Designing a minibinder for a PIN family toxin

How can a small helical protein fit a surface where oily side chains lie among charged ones? It must shield the hydrocarbon from water without leaving buried charges unpaired. The site here belongs to a putative toxin-antitoxin system toxin component of the PIN family, from Piscirickettsiaceae.

Target sequence, possibly one domain of the protein: MKIVCDTNVWLSALTSNQGASHVLVKWLFEQSSQLHCVSTPFIMELEDVLLRPKNRERMPQFLEQDLRRFIDDICCISNHQPIYFLWRPLIKDPKDDMVLELAVNAQADYLITFNIQDFKAIEGKFNFTLCTPKAFLQQQGVLK

Starting binder, 75 residues: SPPITTVEIYAEILKRMKKAVAKAPLDDEELEQEYSDVLDEIIRENFPDPDSEEARELRERFAGFKEFVLLFLLR

In silico complex, binder last:
């Protein structure tokens, strides 16, 4: 099984321990195999998102160096995919399009995001399942 | 049997740390010591020479992981 979590899923996991994103990230680090996929553009966008001042204010317990180390750890438990542009962008938001490109190149089984509506128009064009963190965890039997 | 992978080390550290905190509350110093002990144990179990360059590189990587475990993954 291969999955891709949108960068805002990672942000949500770090900003609250009360949500499905937090449970999902803990579950990923408990797995003995690299389920999550990353690409260089994905890692760059994740770093940009986590280090934004407005987002850092929501994570005051984490120093910048802690967040950079977390990104390194995420990379170490993930499959790194080389990027090929097999498709022209189908989504106007460049960060959503980058996540779509990663999911297609990795041949992911799941694309996990809060932003379902932006991906809904293309869901039938690719072989992955689009879902929220909660829906994914319910399907894996982690949440009721 | 195949050698332990980096991703398996991440999962094993978390597993042993969760077991330790489930037994009794640990203060910050005890948690840091437990993390150090768990990492040493894993290295000793899986690397014939714990002072090899490979073992040193893993210790450095997993020194960086400590804060993520203590601030996030055990919470």
């Amino acid at each position: 099984m291969k999955i891709v979590c949108d960068t805002n899923v990672w942000l949500s996991a770090l900003t609250s321990n009360q949500g499905a994103s937090h449970v999902l990230v803990k579950w990923l680090f408990e797995q003995s195999s690299q389920l999550h996929c990353v690409s260089t553009p994905f890692i760059m966008e994740l770093e940009d998102v986590l280090l934004r001042p407005k987002n850092r204010e929501r994570m005051p317990q984490f120093l910048e160096q802690d967040l950079r180390r977390f990104i390194d750890d995420i990379c170490c438990i993930s499959n790194h995919q080389p990027i090929y542009f097999l498709w022209r962008p189908l989504i106007k938001d460049p960060k959503d399009d980058m996540v779509l490109e990663l999911a297609v190149n990795a041949q992911a089984d799941y694309l996990i995001t809060f932003n379902i509506q932006d991906f809904k128009a293309i869901e039938g064009k690719f072989n992955f399942t689009l879902c929220t963190p909660k829906a994914f965890l319910q399907q894996q039997g982690v949440l009721k | 049997s195949p050698p332990i992978t980096t991703v398996e080390i991440y999962a094993e550290i978390l597993k042993r740390m969760k077991k330790a905190v489930a037994k009794a509350p640990l203060d910050d110093e005890e948690l840091e010591q437990e993390y150090s002990d768990v990492l040493d144990e894993i290295i000793r179990e899986n690397f014939p020479d714990p002072d090899s360059e490979e073992a040193r590189e893993l210790r450095e990587r997993f020194a960086g992981f400590k804060e993520f475990v203590l601030l996030f993954l055990l919470r």

All structures here are computed, so every binding effect is a prediction rather than a measurement. Each step makes several replacements together in the incumbent, the best design so far. Replaced residues always belong to the binder, and the partners they touch belong to the target.

1. What does E8L/Y10K/A11L do to helix 1? E8 grazes target S32, A11 rests on E30, and Y10 lies against F29, D73, C76 and I77, hydrogen bonding to D73. Computed binding goes down sharply. K10 forms a salt bridge with D73 but leaves F29 and I77, while L11 adds S32 and L8 has no steady partner. A charge pair probably cannot replace the ring's broad packing.

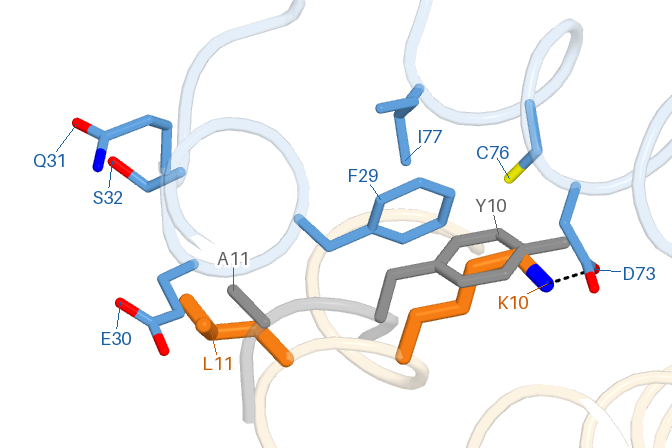
Y10K/A11L near target F29, E30 and D73, with old side chains gray, new ones orange and target residues blue. In every panel, a dashed line is a polar contact in that particular model; the text counts only contacts that most of the models share.

2. How does L14V/R61M/L71A fare? Binder L14 touches target F29 and E30, while in helix 3, R61 touches C76 and L71 touches F62. The predicted effect is negative. V14 loses F29, whereas M61 and A71 keep their partners. The shorter side chains at 14 and 71 plausibly bury less hydrophobic surface.

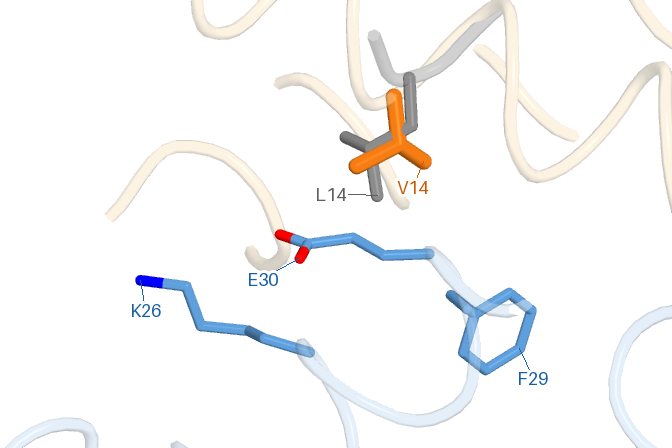
Binder L14V beside target K26, F29 and E30.

3. What follows from V7L/E8R/F68W? V7 sits against target S32, S33, Q34 and I77, E8 skims S32, and F68 in helix 3 meets F29 and F70. The variant comes out far behind in the prediction. L7 and R8 keep the same partners, but W68 leaves F29 for target L14, F62, D66 and L67, retaining F70 and hydrogen bonding to the D66 backbone. Binder L14 loses E30. These contacts do not readily explain so large a loss.

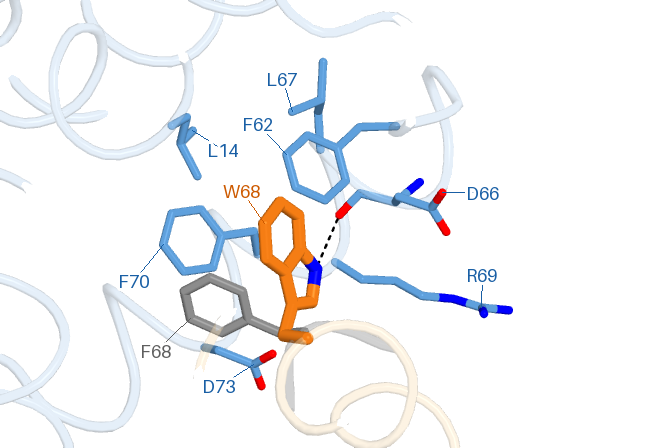
F68W among target L14, F62, D66 and F70.

4. Does Y10F/F65Y/F68A help or hurt? Binder Y10, F65 and F68 all touch target F29; Y10 also hydrogen bonds to D73, F65 lies against D73, and F68 reaches F70. The set is predicted to impair binding severely. The binder cannot be placed reliably, so its contacts are unknown. Removing the hydroxyl at 10 and the ring at 68 could both contribute.

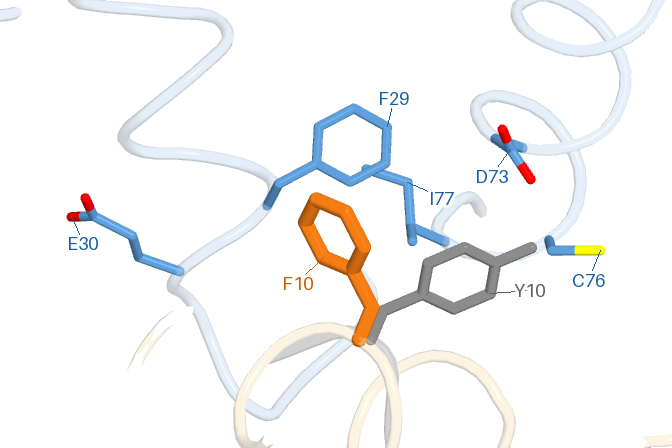
Y10F, with the variant laid onto the earlier pose, near target F29, D73 and I77.

5. What is the effect of K18D/E32S/L71F? K18 forms a salt bridge with target E30, E32 in helix 2 has no steady partner, and L71 touches F62. Computed binding goes up, and this becomes the incumbent. F71 spreads across target L14, N17, Q61 and F62. D18 pairs with K26, though close to the like charge of E30, and binder S32 stays free. Binder A11 gains a backbone hydrogen bond with F29, while F68 trades F29 for target L14 and F62. Wider aromatic coverage is a likely reason, but no replacement is tested alone.

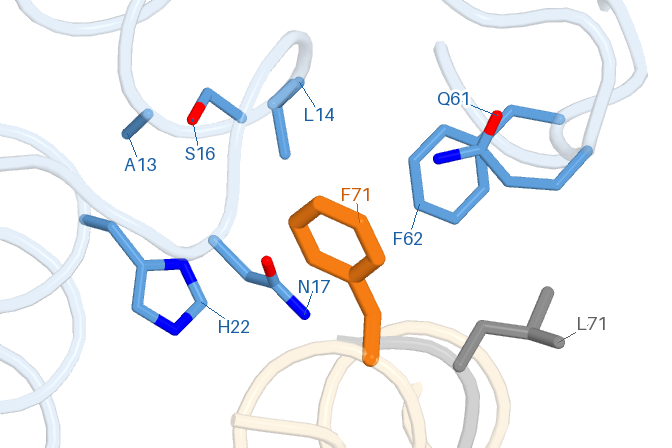
L71F beside target L14, N17, Q61 and F62.

6. Where does L14Y/R61N/F71Q leave the design? Binder L14 touches target F29 and E30, R61 brushes D72 and C76, and F71 covers the patch around F62. It comes out far behind in the prediction. Y14 adds K26, but N61 loses contact and Q71 retains only F62. A polar amide is probably a poor cover for this partly oily patch.

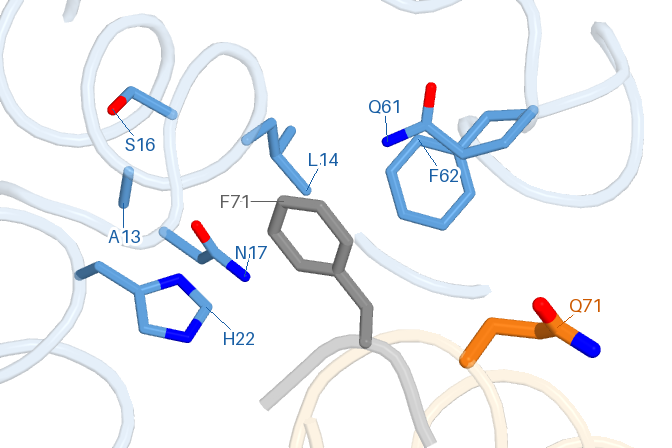
F71Q near target L14, N17 and F62.

7. What happens with F65M/F72Y/R75Q? F65 touches target F29 and D73, and terminal R75 grazes N17 and Q18. F72 nestles against H22, V25, K26 and F70, with a backbone hydrogen bond to H22. The predicted effect is strongly negative. No dependable bound arrangement emerges. An added hydroxyl may fit poorly at 72, or the ring at 65 may be missed.

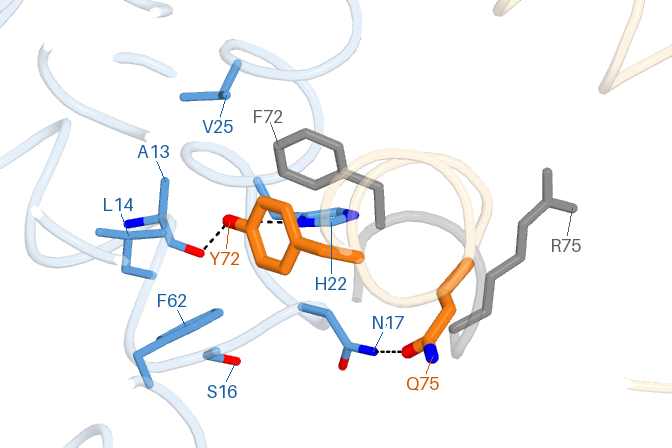
F72Y/R75Q near target N17, H22 and V25.

8. How does the interface respond to Y10V/R61F/F65Y? Y10 spans target F29, D73, C76 and I77, R61 lightly meets D72 and C76, and F65 shares F29 and D73. Computed binding drops steeply. The model finds no trustworthy placement. Valine has neither tyrosine's reach nor its hydroxyl, a possible cause, although F65Y is also common to this step and step 4.

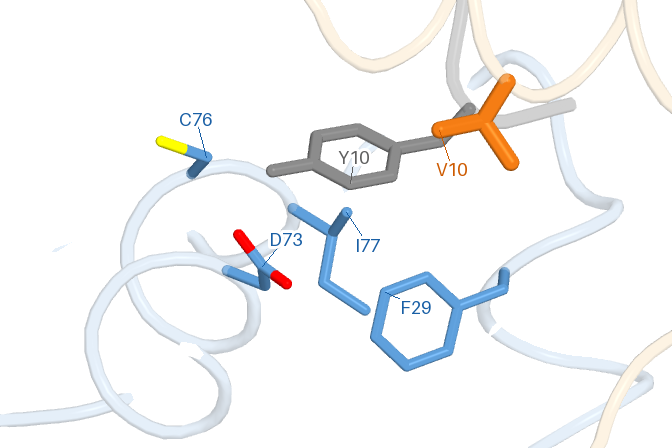
Y10V beside target F29, D73, C76 and I77.

9. What does F65N/F71W/L74N bring? F65 rests on target F29 and D73, F71 covers target L14, N17, Q61 and F62, and L74 in the closing loop skims N17. It is predicted to impair binding greatly. N65 hydrogen bonds to D73 but abandons F29. W71 packs broadly and hydrogen bonds to the A13 backbone, N74 stays peripheral, and binder R61 pairs with D73. The new polar bonds may not repay the lost packing, since such groups already bond well to water.

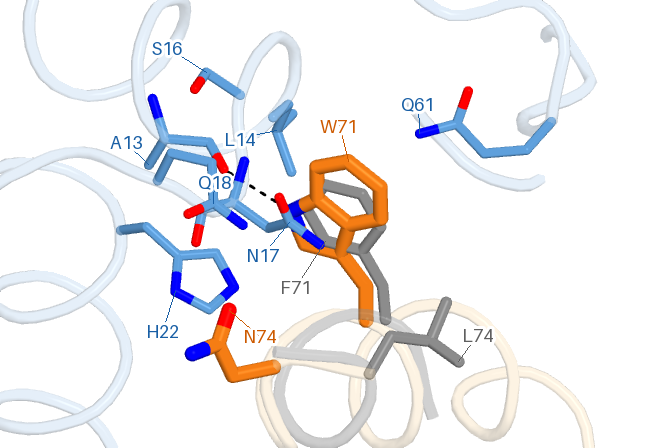
F71W/L74N near target A13, L14, N17 and H22.

10. How does L14M/A22K/E67K compare? Binder L14 touches target F29 and E30, A22 has no steady partner, and E67 in helix 3 grazes F62. The variant comes out ahead in the prediction and becomes the incumbent. K67 forms a salt bridge with D66, hydrogen bonds to the Q61 backbone and lies along F62. M14 adds K26, K22 stays free, and binder D18 loses its bridge to K26. Reversing the charge near acidic D66 plausibly helps, as may methionine's flexible reach.

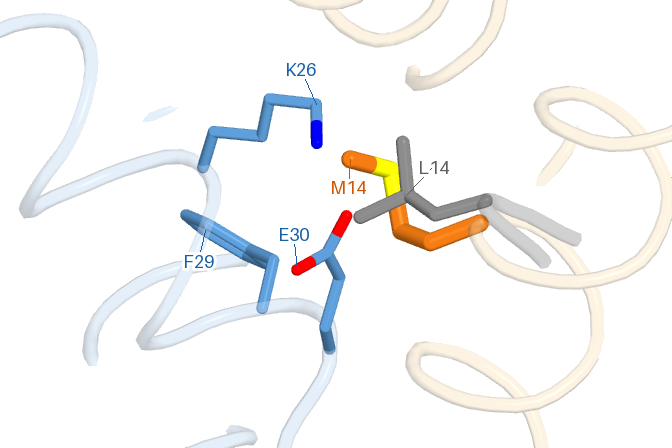
Binder L14M beside target K26, F29 and E30.

11. What comes of V7H/I9V/Y10M? V7 touches target S32 through Q34 and I77, I9 has no steady partner, and Y10 hydrogen bonds to D73 amid F29, C76 and I77. Computed binding goes down. H7 hydrogen bonds to the S32 backbone and V9 stays free. M10 keeps F29, D73 and C76 but loses I77 and the hydrogen bond, suggesting that methionine does only part of tyrosine's job.

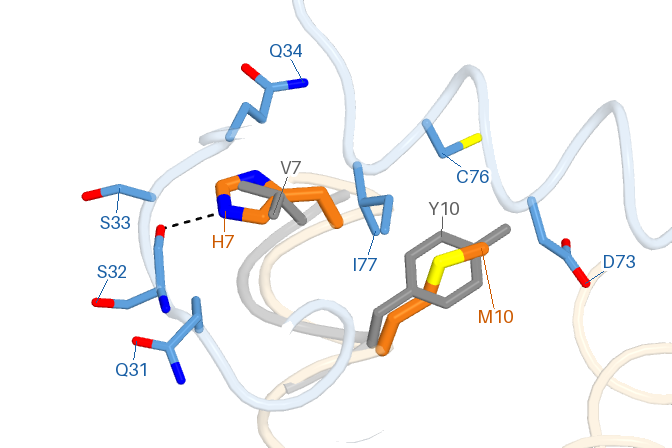
V7H/Y10M near target S32, Q34, D73 and I77.

12. Does Y10W/F65N/F68Y help or hurt? Y10 and F65 share target F29 and D73, while F68 now touches target L14, F62, D66 and F70. The predicted effect is strongly negative. W10 loses C76 and the hydrogen bond to D73. N65 and Y68 bond to D73 instead, but give up target F29 and L14, respectively. Surrounding the aspartate with polar partners seems a poor exchange for hydrophobic packing.

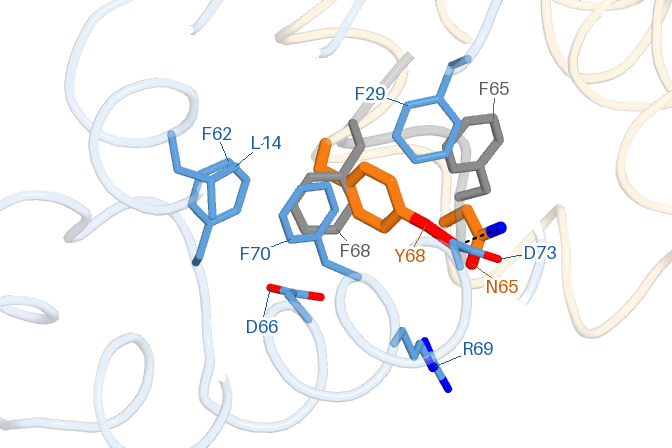
F68Y/F65N among target L14, F29, F70 and D73.

13. What results from Y10W/D18F/K67A? Y10 bonds to target D73 beside F29, D18 lies near E30, and K67 engages Q61, F62 and D66. Computed binding falls a long way. There is no reliable complex to inspect. Alanine cannot keep the salt bridge and tryptophan may fit poorly, which could outweigh any relief of repulsion at 18.

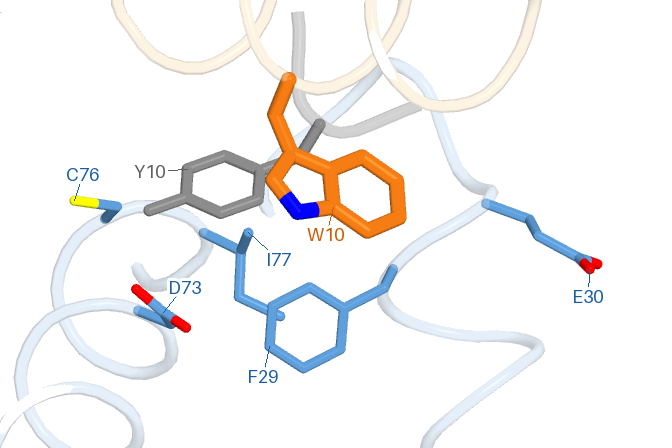
Y10W beside target F29, D73, C76 and I77.

14. How does V7F/Y10R/F72D turn out? V7 meets the target loop at S32 through Q34, Y10 spans F29, D73, C76 and I77, and F72 touches H22, V25, K26 and F70. It finishes far behind in the prediction. F7 keeps the same partners, but R10 loses D73 and C76. Binder D72 hydrogen bonds to H22 and pairs with K26, yet leaves V25 and F70. Those nonpolar neighbors probably suit a ring better than a carboxylate.

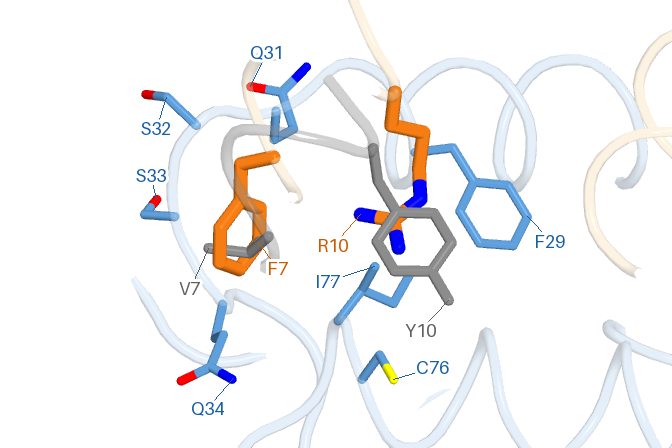
V7F/Y10R near target F29, S32, Q34 and I77.

15. What does M14R/R61E/F68V change? M14 lies across target K26, F29 and E30, R61 touches C76, and F68 meets target L14, F62, D66 and F70. The combination is predicted to impair binding severely. Its placement is too uncertain to assign contacts. Valine may underfill the space at 68, and E61 may be repelled by acidic target residues such as D73.

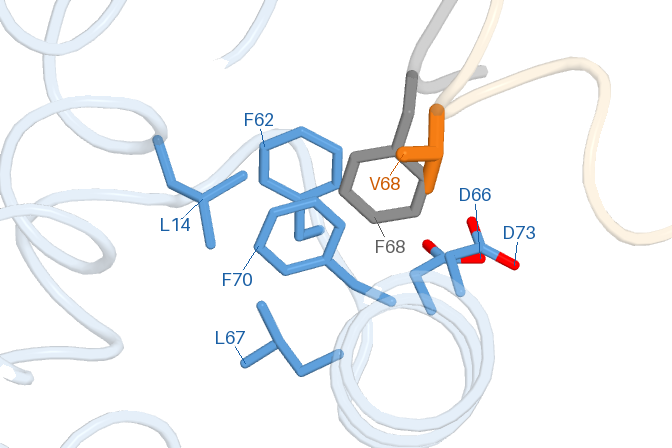
F68V among target L14, F62, D66 and F70.

16. Which way does V7A/A11R/F72M move the prediction? V7 touches target S32 through Q34 and I77, A11 meets F29 and E30, and F72 contacts H22, V25, K26 and F70. Computed binding goes down. A7 keeps only Q34, R11 lies along E30 through S32 without the backbone bond to F29, and M72 loses V25 and F70. Thinner packing on both helices is a reasonable explanation.

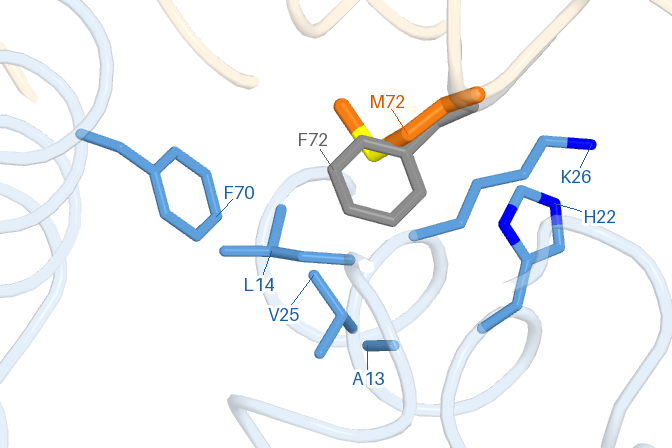
F72M near target H22, V25, K26 and F70.

17. What follows from A11S/F68Y/F71I? A11 touches target F29 and E30, while F68 and F71 share target L14 and F62, with F71 also reaching H22. The predicted effect is strongly negative. S11 and Y68 keep their partners and add hydrogen bonds to the target backbone, but I71 retains only F62. Lost coverage at 71 and the cost of stripping water from hydroxyls could both matter.

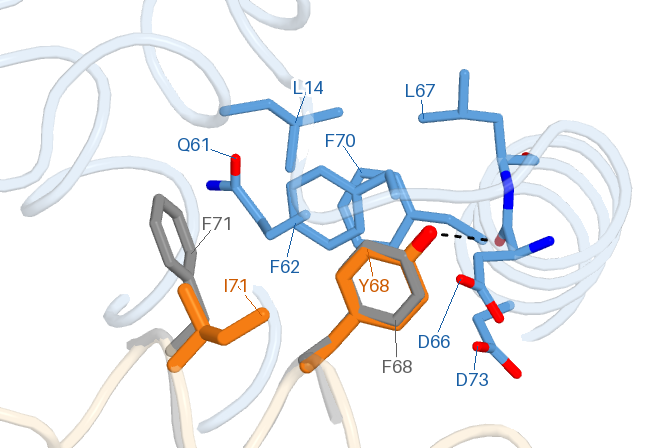
F68Y/F71I near target L14, F62, D66 and L67.

18. How does Y10D/F65M/F68D fare? Y10 and F65 lie against target F29 and D73, and F68 against target L14, F62, D66 and F70. Computed binding goes down sharply. No convincing docked structure appears. The new aspartates would remove aromatic surface and put negative charge near target D73 and D66, both probably unfavorable.

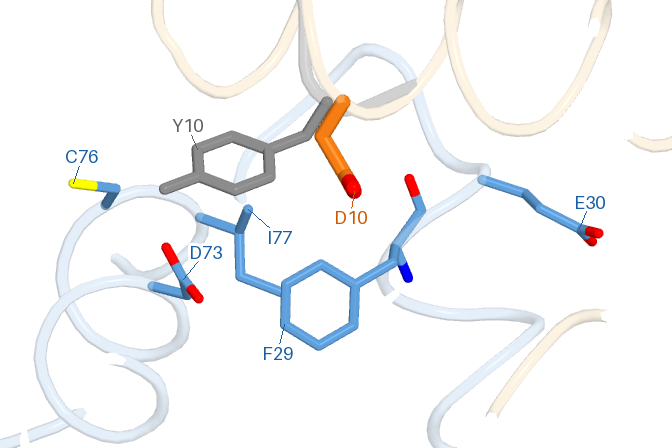
Y10D, with the variant laid onto the earlier pose, near target F29, D73 and C76.

19. What is the effect of T6V/F65W/F68S? T6 in helix 1 touches target C76, F65 meets F29 and D73, and F68 covers target L14, F62, D66 and F70. The variant comes out behind in the prediction. V6 only grazes C76, W65 merely skims R69, and S68 has no steady partner. Binder K67 loses Q61 and F62. Binder V69 reaches target L14 and D18 regains K26, so a shifted fit may soften the loss.

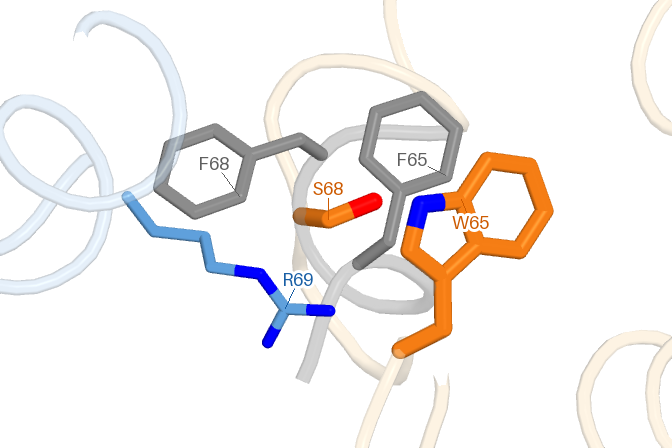
F68S/F65W near target R69, with the old binder laid onto the new pose.

The best design overall is the incumbent from step 10, carrying K18D/E32S/L71F and L14M/A22K/E67K. It comes out far ahead of the start in the prediction, and its interface is modeled with confidence.

Final sequence: SPPITTVEIYAEIMKRMDKAVKKAPLDDEELSQEYSDVLDEIIRENFPDPDSEEARELRERFAGFKKFVLFFLLR

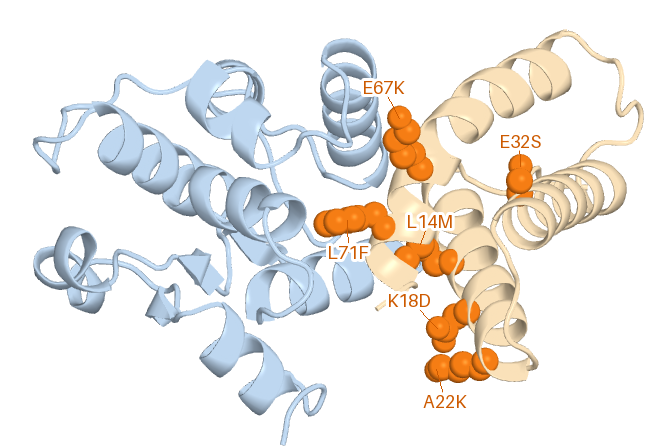
The whole final complex, with the target pale blue, the binder pale orange and side chains that differ from the start as orange spheres.

The predictions favor an aromatic core spread over helices 1 and 3. Binder Y10 covers target F29, C76 and I77 while hydrogen bonding to D73, and F65 shares F29 and D73. Phenylalanines at binder positions 68, 71 and 72 together cover target L14, H22, V25, F62 and F70. Around this core, the favored design has valine at 7 against the S32 loop, alanine at 11 where the backbones meet, methionine at 14 across K26, F29 and E30, and lysine at 67 beside D66. Binder positions 22 and 32 make no steady contact, and the value of D18 is unclear.

Because replacements come in groups, each preference is an inference. Taken together, the predictions argue against shrinking the core rings, replacing them with polar or charged groups, enlarging them to tryptophan, or adding hydroxyls to the phenylalanines. They favor keeping the hydrophobic packing intact and matching charge at its rim.